The binder covers a patch of loops, strands and short helices on a flavodoxin-like domain-containing protein from Secundilactobacillus. It has 64 residues, forming two helices joined by a long loop. All structures and binding effects described here are computed, not measured.

Target sequence: MTAKNLIAFYSWSGNTEALATAISHLTDSDVYEIKVPADTFSDDMYATSDIAKQQLANNQLPSLSGQVPDVSQYEHVFVGGPTWSGAPSTPVLRFLNAIKDSPVTLIPFYTHAGTAGGYEQAFAKAAAQSHVLKGFGTSGYGVGHAESQVKAWLNRIGID

Starting binder: MTIKERIEEIKKEIKETVEKMIENGFEDFGDGGEPSKKASPIQKFLFKKIKFLYEELEDLERLL

Predicted structure:
């Protein structure tokens, strides 16, 4: 028996995972971690940014480890990741591409360290035919204390 | 000064700090982890400043 929602997330630093955990505590959701092969990225922020930029420039999104779940049974799919260059991370883009033929209601969530830029606009472009609700972004510095803000957001978008 | 006024003041300071981070060679900020080991002293200073500002903003927003 499948939960009402799916939470799919990629976490580089652990901050998006913390946000995904907060959402999972407040919703009826299954959780799926978007993983990439070891050594796809660096543990250094600047080196990881360079790798992601090369992936985009070469149109070579990273491979995902493991099997992407069938999203067609869920009422909503939360899709989360860090903000890279004001946009979704390349593993999140690969996940969105993998589900593009199964239109579903998507809800972005994201962490950042200064600004999220145009994250939700870029996410909606990458979501292709899927319907996208208003997302939630927070700084990685504040994510540990974000549960009340997450609850308010979920209420505003009608999820509970 | 009201809590809402202080929040707007911090948001302005965050915007200004982000602009300085860009001017000082930040192309990507990550998402709130540790600064790059290759970060310069000014980049490390700005990283600490933006962290402090976001922590203060969070504390104030919890009062609303």
């Amino acid at each position: 028996m499948t939960a009402k929602n799916l939470i799919a997330f990629y976490s580089w630093s652990g901050n998006t995972e913390a946000l995904a955990t907060a959402i999972s505590h407040l919703t009826d959701s299954d959780v799926y971690e978007i993983k990439v092969p070891a050594d796809t990225f660096s543990d250094d922020m600047y080196a990881t940014s360079d790798i992601a930029k090369q992936q985009l420039a070469n149109n070579q999104l990273p491979s995902l480890s493991g099997q992407v779940p069938d999203v067609s049974q869920y009422e909503h799919v939360f899709v989360g990741g860090p903000t890279w260059s004001g946009a979704p991370s390349t593993p999140v883009l690969r996940f969105l591409n993998a589900i593009k033929d199964s239109p579903v209601t998507l809800i972005p969530f994201y962490t950042h360290a200064g600004t999220a830029g145009g994250y939700e606009q870029a996410f909606a472009k990458a979501a292709a035919q899927s319907h996208v609700l208003k997302g939630f972004g927070t700084s990685g510095y504040g994510v540990g204390h974000a549960e009340s803000q997450v609850k308010a957001w979920l209420n505003r978008i009608g999820i509970d | 000064m009201t809590i809402k006024e202080r929040i707007e003041e911090i948001k302005k300071e965050i915007k200004e700090t982000v602009e300085k981070m860009i001017e000082n060679g930040f192309e990507d900020f990550g998402d709130g982890g540790e600064p790059s080991k290759k970060a310069s002293p000014i980049q490390k200073f700005l990283f600490k400043k933006i962290k402090f500002l976001y922590e203060e903003l969070e504390d104030l927003e919890r009062l609303l």

Each step mutates the working design, the best so far, and is judged against it. Residues belong to the binder unless marked as the target's.

Step 1. Does binding get better or worse with D28->G? In the loop, D28 hydrogen-bonds to target S49 and S85 and forms a salt bridge with target K53.

Prediction: Much better, most likely, and the mutation is kept. G28 makes a backbone hydrogen bond with target S85. F26 now reaches target A113 and F29 reaches target T48 and S49, while F47 leaves target Y141. Glycine's flexibility may let the loop settle more snugly, outweighing the lost salt bridge.

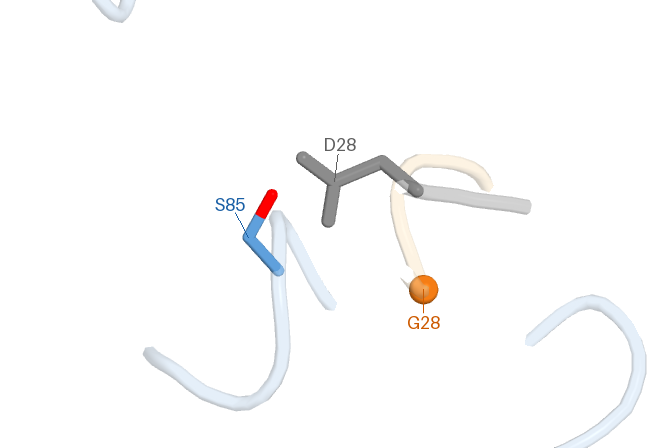
D28->G near target S85, old binder overlaid on the new pose, with the old side chain gray, the new orange and target residues blue. In every panel, a dashed line is a polar contact in that particular model; the discussion ignores those that don't recur across predictions.

Step 2. How does V18->I/G28->D/G30->D change binding? V18, in the first helix, rests on target G114 and T115. G28 bonds backbone to backbone with target S85, as G30 does with target T83 and A113.

Prediction: It erodes binding severely. No reliable pose emerges, so contacts cannot explain the loss, though restoring D28 undoes the previous mutation.

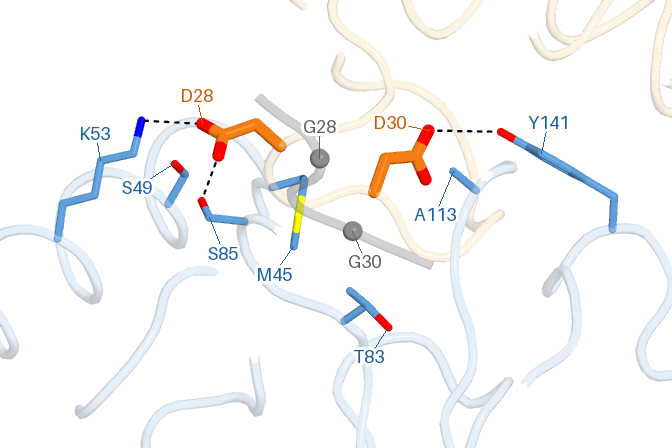
G28->D and G30->D with target S49, K53, T83, S85 and A113.

Step 3. If built, would F26->W/E27->D/R62->N beat the working design? In the loop, F26 touches target A113 and E27 pairs with target K53. R62, in the second helix, hydrogen-bonds to target H145.

Prediction: Most likely, yes, and all three carry forward. W26 spreads over target A113, G114 and T115. D27 keeps the salt bridge and hydrogen-bonds to target S85, while N62 bonds to target S148 and the H145 backbone. The broader ring plausibly helps, but its share cannot be separated.

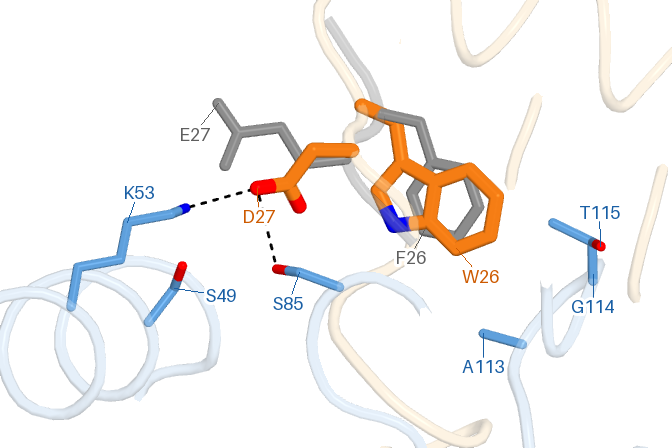
F26->W and E27->D with target K53, S85, A113, G114 and T115.

Step 4. Which bin fits G28->H/D31->Y/N62->T: stronger binder, weaker binder or no change? G28 holds target S85, and N62 holds target H145 and S148. Loop residue D31 hydrogen-bonds to target S13, T111 and, through its backbone, N15.

Prediction: Much weaker binder. The model finds no dependable placement. Rings at 28 and 31 may crowd the loop, and tyrosine is a poor substitute for a compact carboxylate accepting hydrogen bonds from hydroxyls.

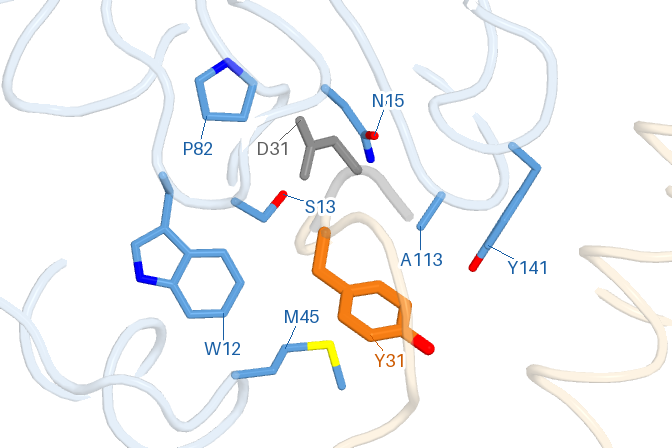
D31->Y with target W12, S13, N15 and P82.

Step 5. Does K38->Y/E58->A/N62->E improve binding, or is it a liability? Loop residue K38 grazes target D44 and Y46. In the second helix, E58 touches target G142 and bonds to Q149, and N62 bonds to target H145 and S148.

Prediction: It improves binding and joins the working design. Y38 lies against target D44, while A58 and E62 both meet target H145. Closer packing may be worth more than the exposed hydrogen bonds given up, though no single mutation can be credited.

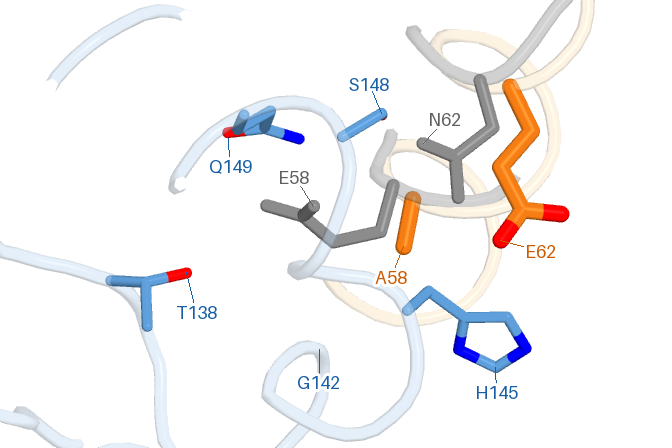
E58->A and N62->E with target G142, H145, S148 and Q149.

Step 6. Is binding better or worse with D27->S/G30->M/G32->K? D27 engages target K53 and S85. The backbone of G30 bonds to target T83 and A113, and that of G32 to target N15.

Prediction: Much worse, most likely, with no trustworthy pose. Serine cannot form the salt bridge, and long side chains may not fit where the glycines approach the target.

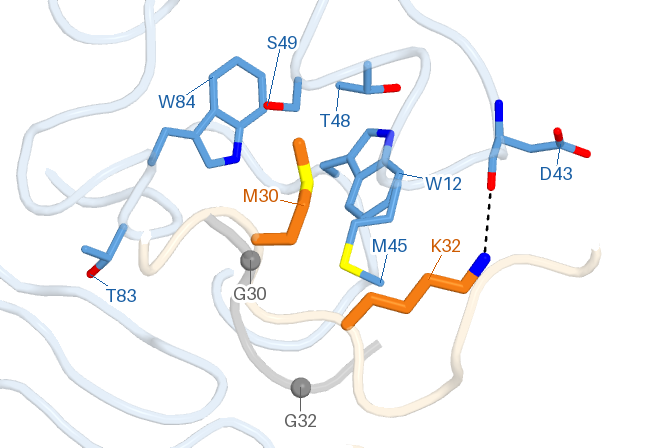
G30->M and G32->K with target W12, M45, T83 and W84.

Step 7. What does E34->P/A39->R/E62->M do to binding? In the loop, E34 brushes target M45 and A39 sits on target Y46. E62 rests against target H145.

Prediction: It erodes binding. R39 and M62 keep the same partners, and P34 has no lasting contact. However, S36 leaves target Y46, and K37 and Y38 leave target D44, suggesting that proline or arginine displaces this stretch of loop.

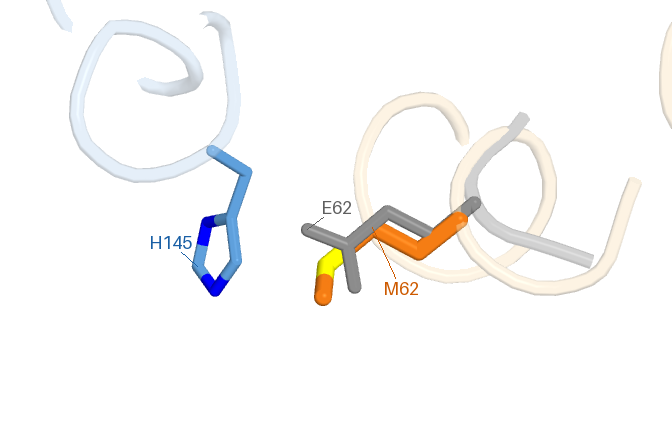
E62->M beside target H145.

Step 8. Would a Y54->H variant outdo the working design? From the second helix, Y54 packs against target H112, G114, S139 and Y141, and hydrogen-bonds to the G114 backbone.

Prediction: Probably not; it would fall short. H54 loses both the hydrogen bond and the contact with target H112. This lone mutation suggests that the site rewards tyrosine's longer reach and terminal hydroxyl.

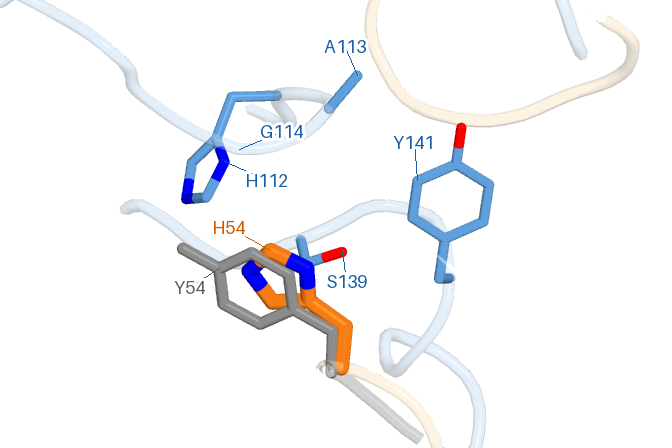
Y54->H among target H112, G114, S139 and Y141.

Step 9. Where does G30->A/D31->G/E62->D belong: stronger, weaker or unchanged? G30 bonds to target T83 and A113, D31 to target S13, N15 and T111, and E62 touches target H145.

Prediction: Much weaker binder. A30 presses on target T83 and H112 but loses the A113 bond, and G31 only skims the surface. D62 gains a bond to target H145, while E61 loses one to target Q149. Stripping away D31's polar network is a likely contributor.

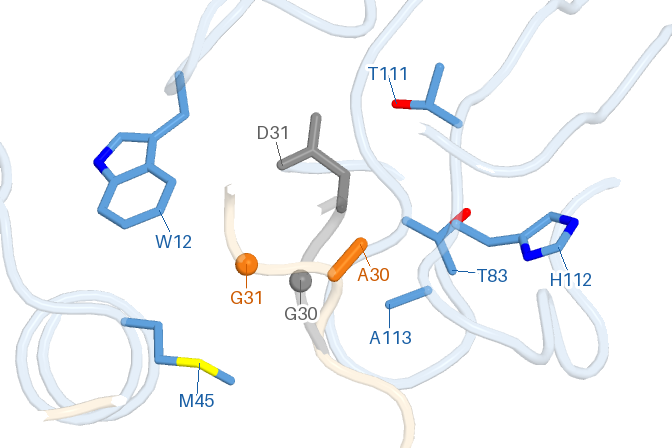
G30->A and D31->G with target T83, T111, H112 and A113, old binder overlaid on the new pose.

Step 10. Is Q43->L/E55->P/E61->F an improvement or a liability? All lie in the second helix, where Q43 hydrogen-bonds to target Y46, E55 grazes target Y141 and E61 bonds to target Q149.

Prediction: It's a serious liability, and no convincing complex forms. Proline may disrupt the helix, and neither leucine nor phenylalanine can make those side-chain hydrogen bonds.

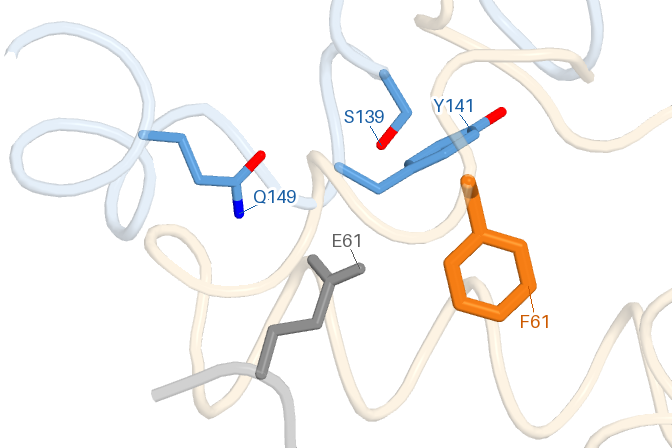
E61->F with target S139, Y141 and Q149, the variant overlaid on the earlier pose.

Step 11. Will binding get better or worse with G30->D/K37->E/Y38->S? G30 bonds to target T83 and A113, while K37's backbone and Y38's side chain both engage target D44.

Prediction: Far worse, most likely. D30 keeps the target A113 bond but loses T83 and lies against M45, a greasy neighbour for a charge. E37 and S38 make only glancing contact, so the grip on target D44 probably suffers too.

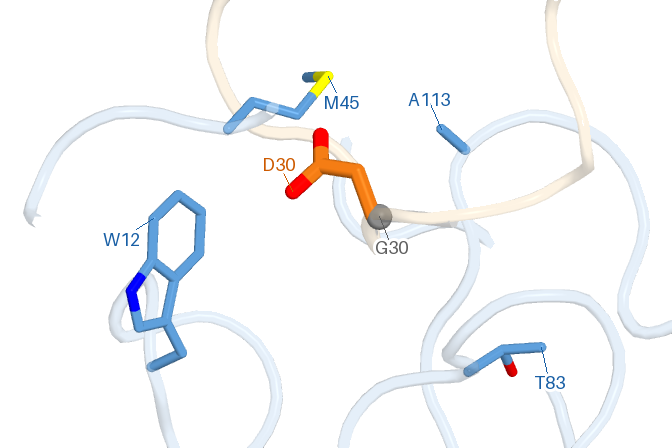
G30->D with target W12, M45, T83 and A113.

Step 12. Briefly, how does F29->Y/F47->W/I50->L affect binding? Loop residue F29 nestles among target M45, T48, S49 and W84. In the second helix, F47 touches target M45 and I50 touches target Y141.

Prediction: It erodes binding. Y29 leaves target T48 and reaches A52, K53 and S85. W47 switches to target A113, and L50 stays on target Y141. W26 loses target G114 and Y54 loses target H112, so the larger rings may nudge other residues out of place.

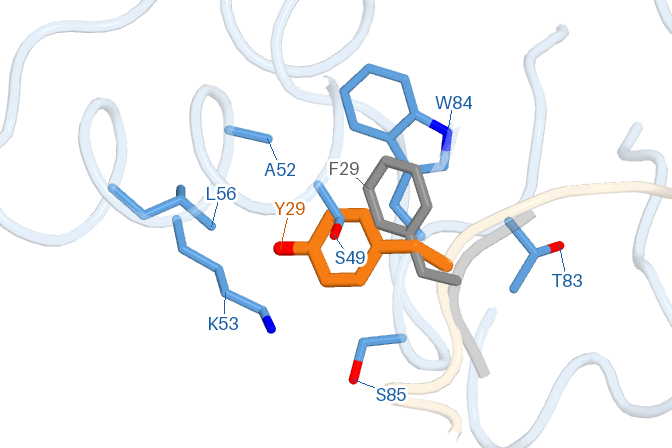
F29->Y with target S49, A52, K53, W84 and S85.

Step 13. Assuming G28->D/G30->D/Q43->T were built, would it beat the working design? The glycines bond to the target backbone at S85, T83 and A113, and Q43 bonds to target Y46.

Prediction: Probably not; it would fall far short. D28 keeps target S85 and adds a bond to G86, but D30 loses target T83, and T43 scarcely reaches target Y46. The aspartates may distort the loop, since W26 also slips off target G114.

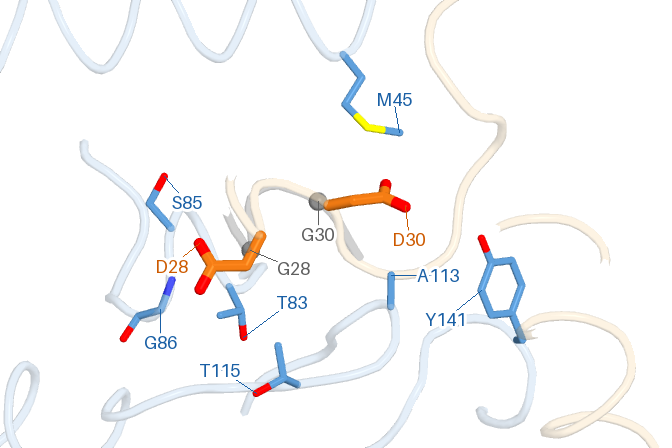
G28->D and G30->D with target M45, T83, S85, G86 and A113.

Step 14. Is G30->D/Q43->R/K51->E a stronger binder, a weaker one, or no change? G30 bonds to target T83 and A113, Q43 bonds to target Y46, and K51, in the second helix, lies on target Y141.

Prediction: Much weaker binder. The new residues preserve those contacts, but D30 presses on target M45 and A113, while W26, F47 and Y54 each lose some packing. Every variant containing D30 fares badly, which points to crowding or a poorly accommodated charge, although it is never tested alone.

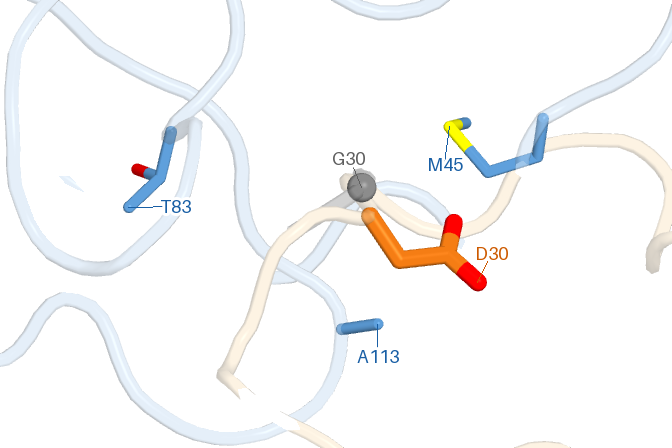
G30->D between target M45, T83 and A113.

Step 15. Does G32->F/S36->W/K51->W help binding or hinder it? G32's backbone bonds to target N15, loop residue S36 bonds to target D44 and touches Y46, and K51 lies on target Y141.

Prediction: It's a major liability. F32 keeps its bond and adds target A113, and W51 stays on target Y141. W36 retains target Y46 but loses the D44 bond. Q43 and E62 also lose packing, hinting that the added bulk shifts the binder.

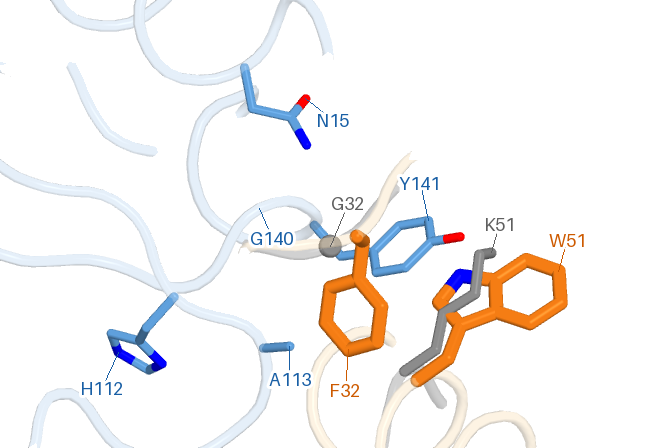
G32->F and K51->W with target N15, H112, A113 and Y141.

Step 16. Does binding come out better or worse with G28->D/G32->P/E62->R? G28 bonds to target S85, G32 bonds to target N15, and E62 touches target H145.

Prediction: Much worse, most likely. D28 adds target G86, R62 bonds to target H145, and P32 gains target S13, H112, A113, G140 and Y141. Yet G30 loses its backbone bond to target A113, and D31 its own to target N15. The extra contacts may come at the cost of a strained loop.

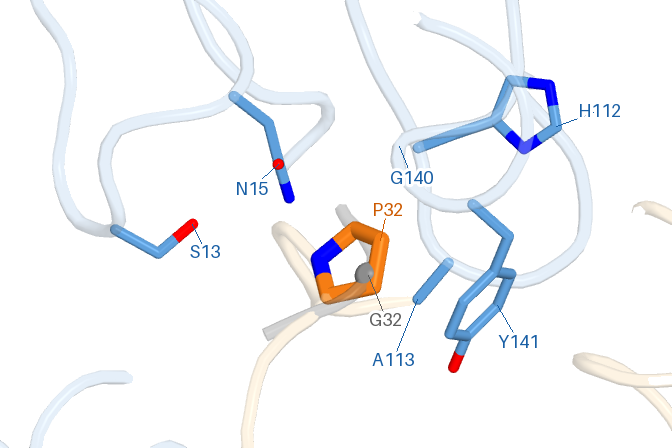
G32->P with target S13, N15, H112, A113, G140 and Y141.

Step 17. How does S36->Y/A39->L/F47->W alter binding? S36 bonds to target D44, both S36 and A39 touch target Y46, and F47 rests on target M45.

Prediction: It erodes binding. Y36 covers target M45 and Y46 without the D44 bond, L39 stays on target Y46, and W47 moves to target A113. Y38 and Q43 lose their partners, perhaps pushed aside by the larger side chains.

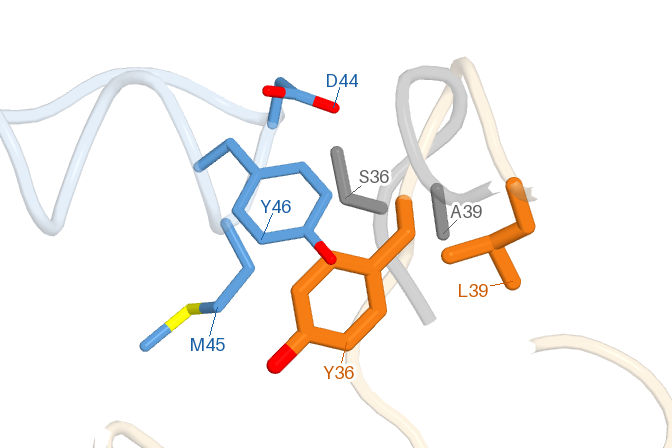
S36->Y and A39->L with target D44, M45 and Y46.

The best design overall comes from step 5 and carries F26->W/E27->D/D28->G/K38->Y/E58->A/R62->E. Its interface is confidently modelled, and it is predicted to bind far better than the starting binder.

Final binder: MTIKERIEEIKKEIKETVEKMIENGWDGFGDGGEPSKYASPIQKFLFKKIKFLYEELADLEELL

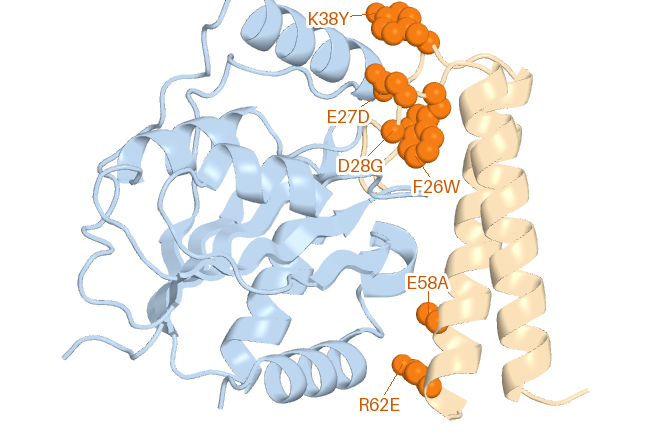
The final complex, target pale blue and binder pale orange, with side chains that differ from the start as orange spheres.

The predictions favor a binder whose loop lies close against the target: glycines at 28, 30 and 32 for backbone bonds to target S85, T83, A113 and N15, and aspartate at 31 for target S13 and T111. Around these, they favor tryptophan at 26 over target A113 to T115, an acid at 27 facing target K53, and phenylalanine at 29 by target M45 and W84. Small residues at 36 and 39, with Y38 and Q43, suit target D44 and Y46. On the second helix, F47 meets target M45, Y54 reaches target H112 and G114, and A58 and E62 meet target H145.

The predictions argue against bulk or charge at those glycines, losing D31, enlarging 36 or 47, and proline within the helix. Only G28 and Y54 are supported by single mutations; the other preferences are inferred from contacts and combined changes.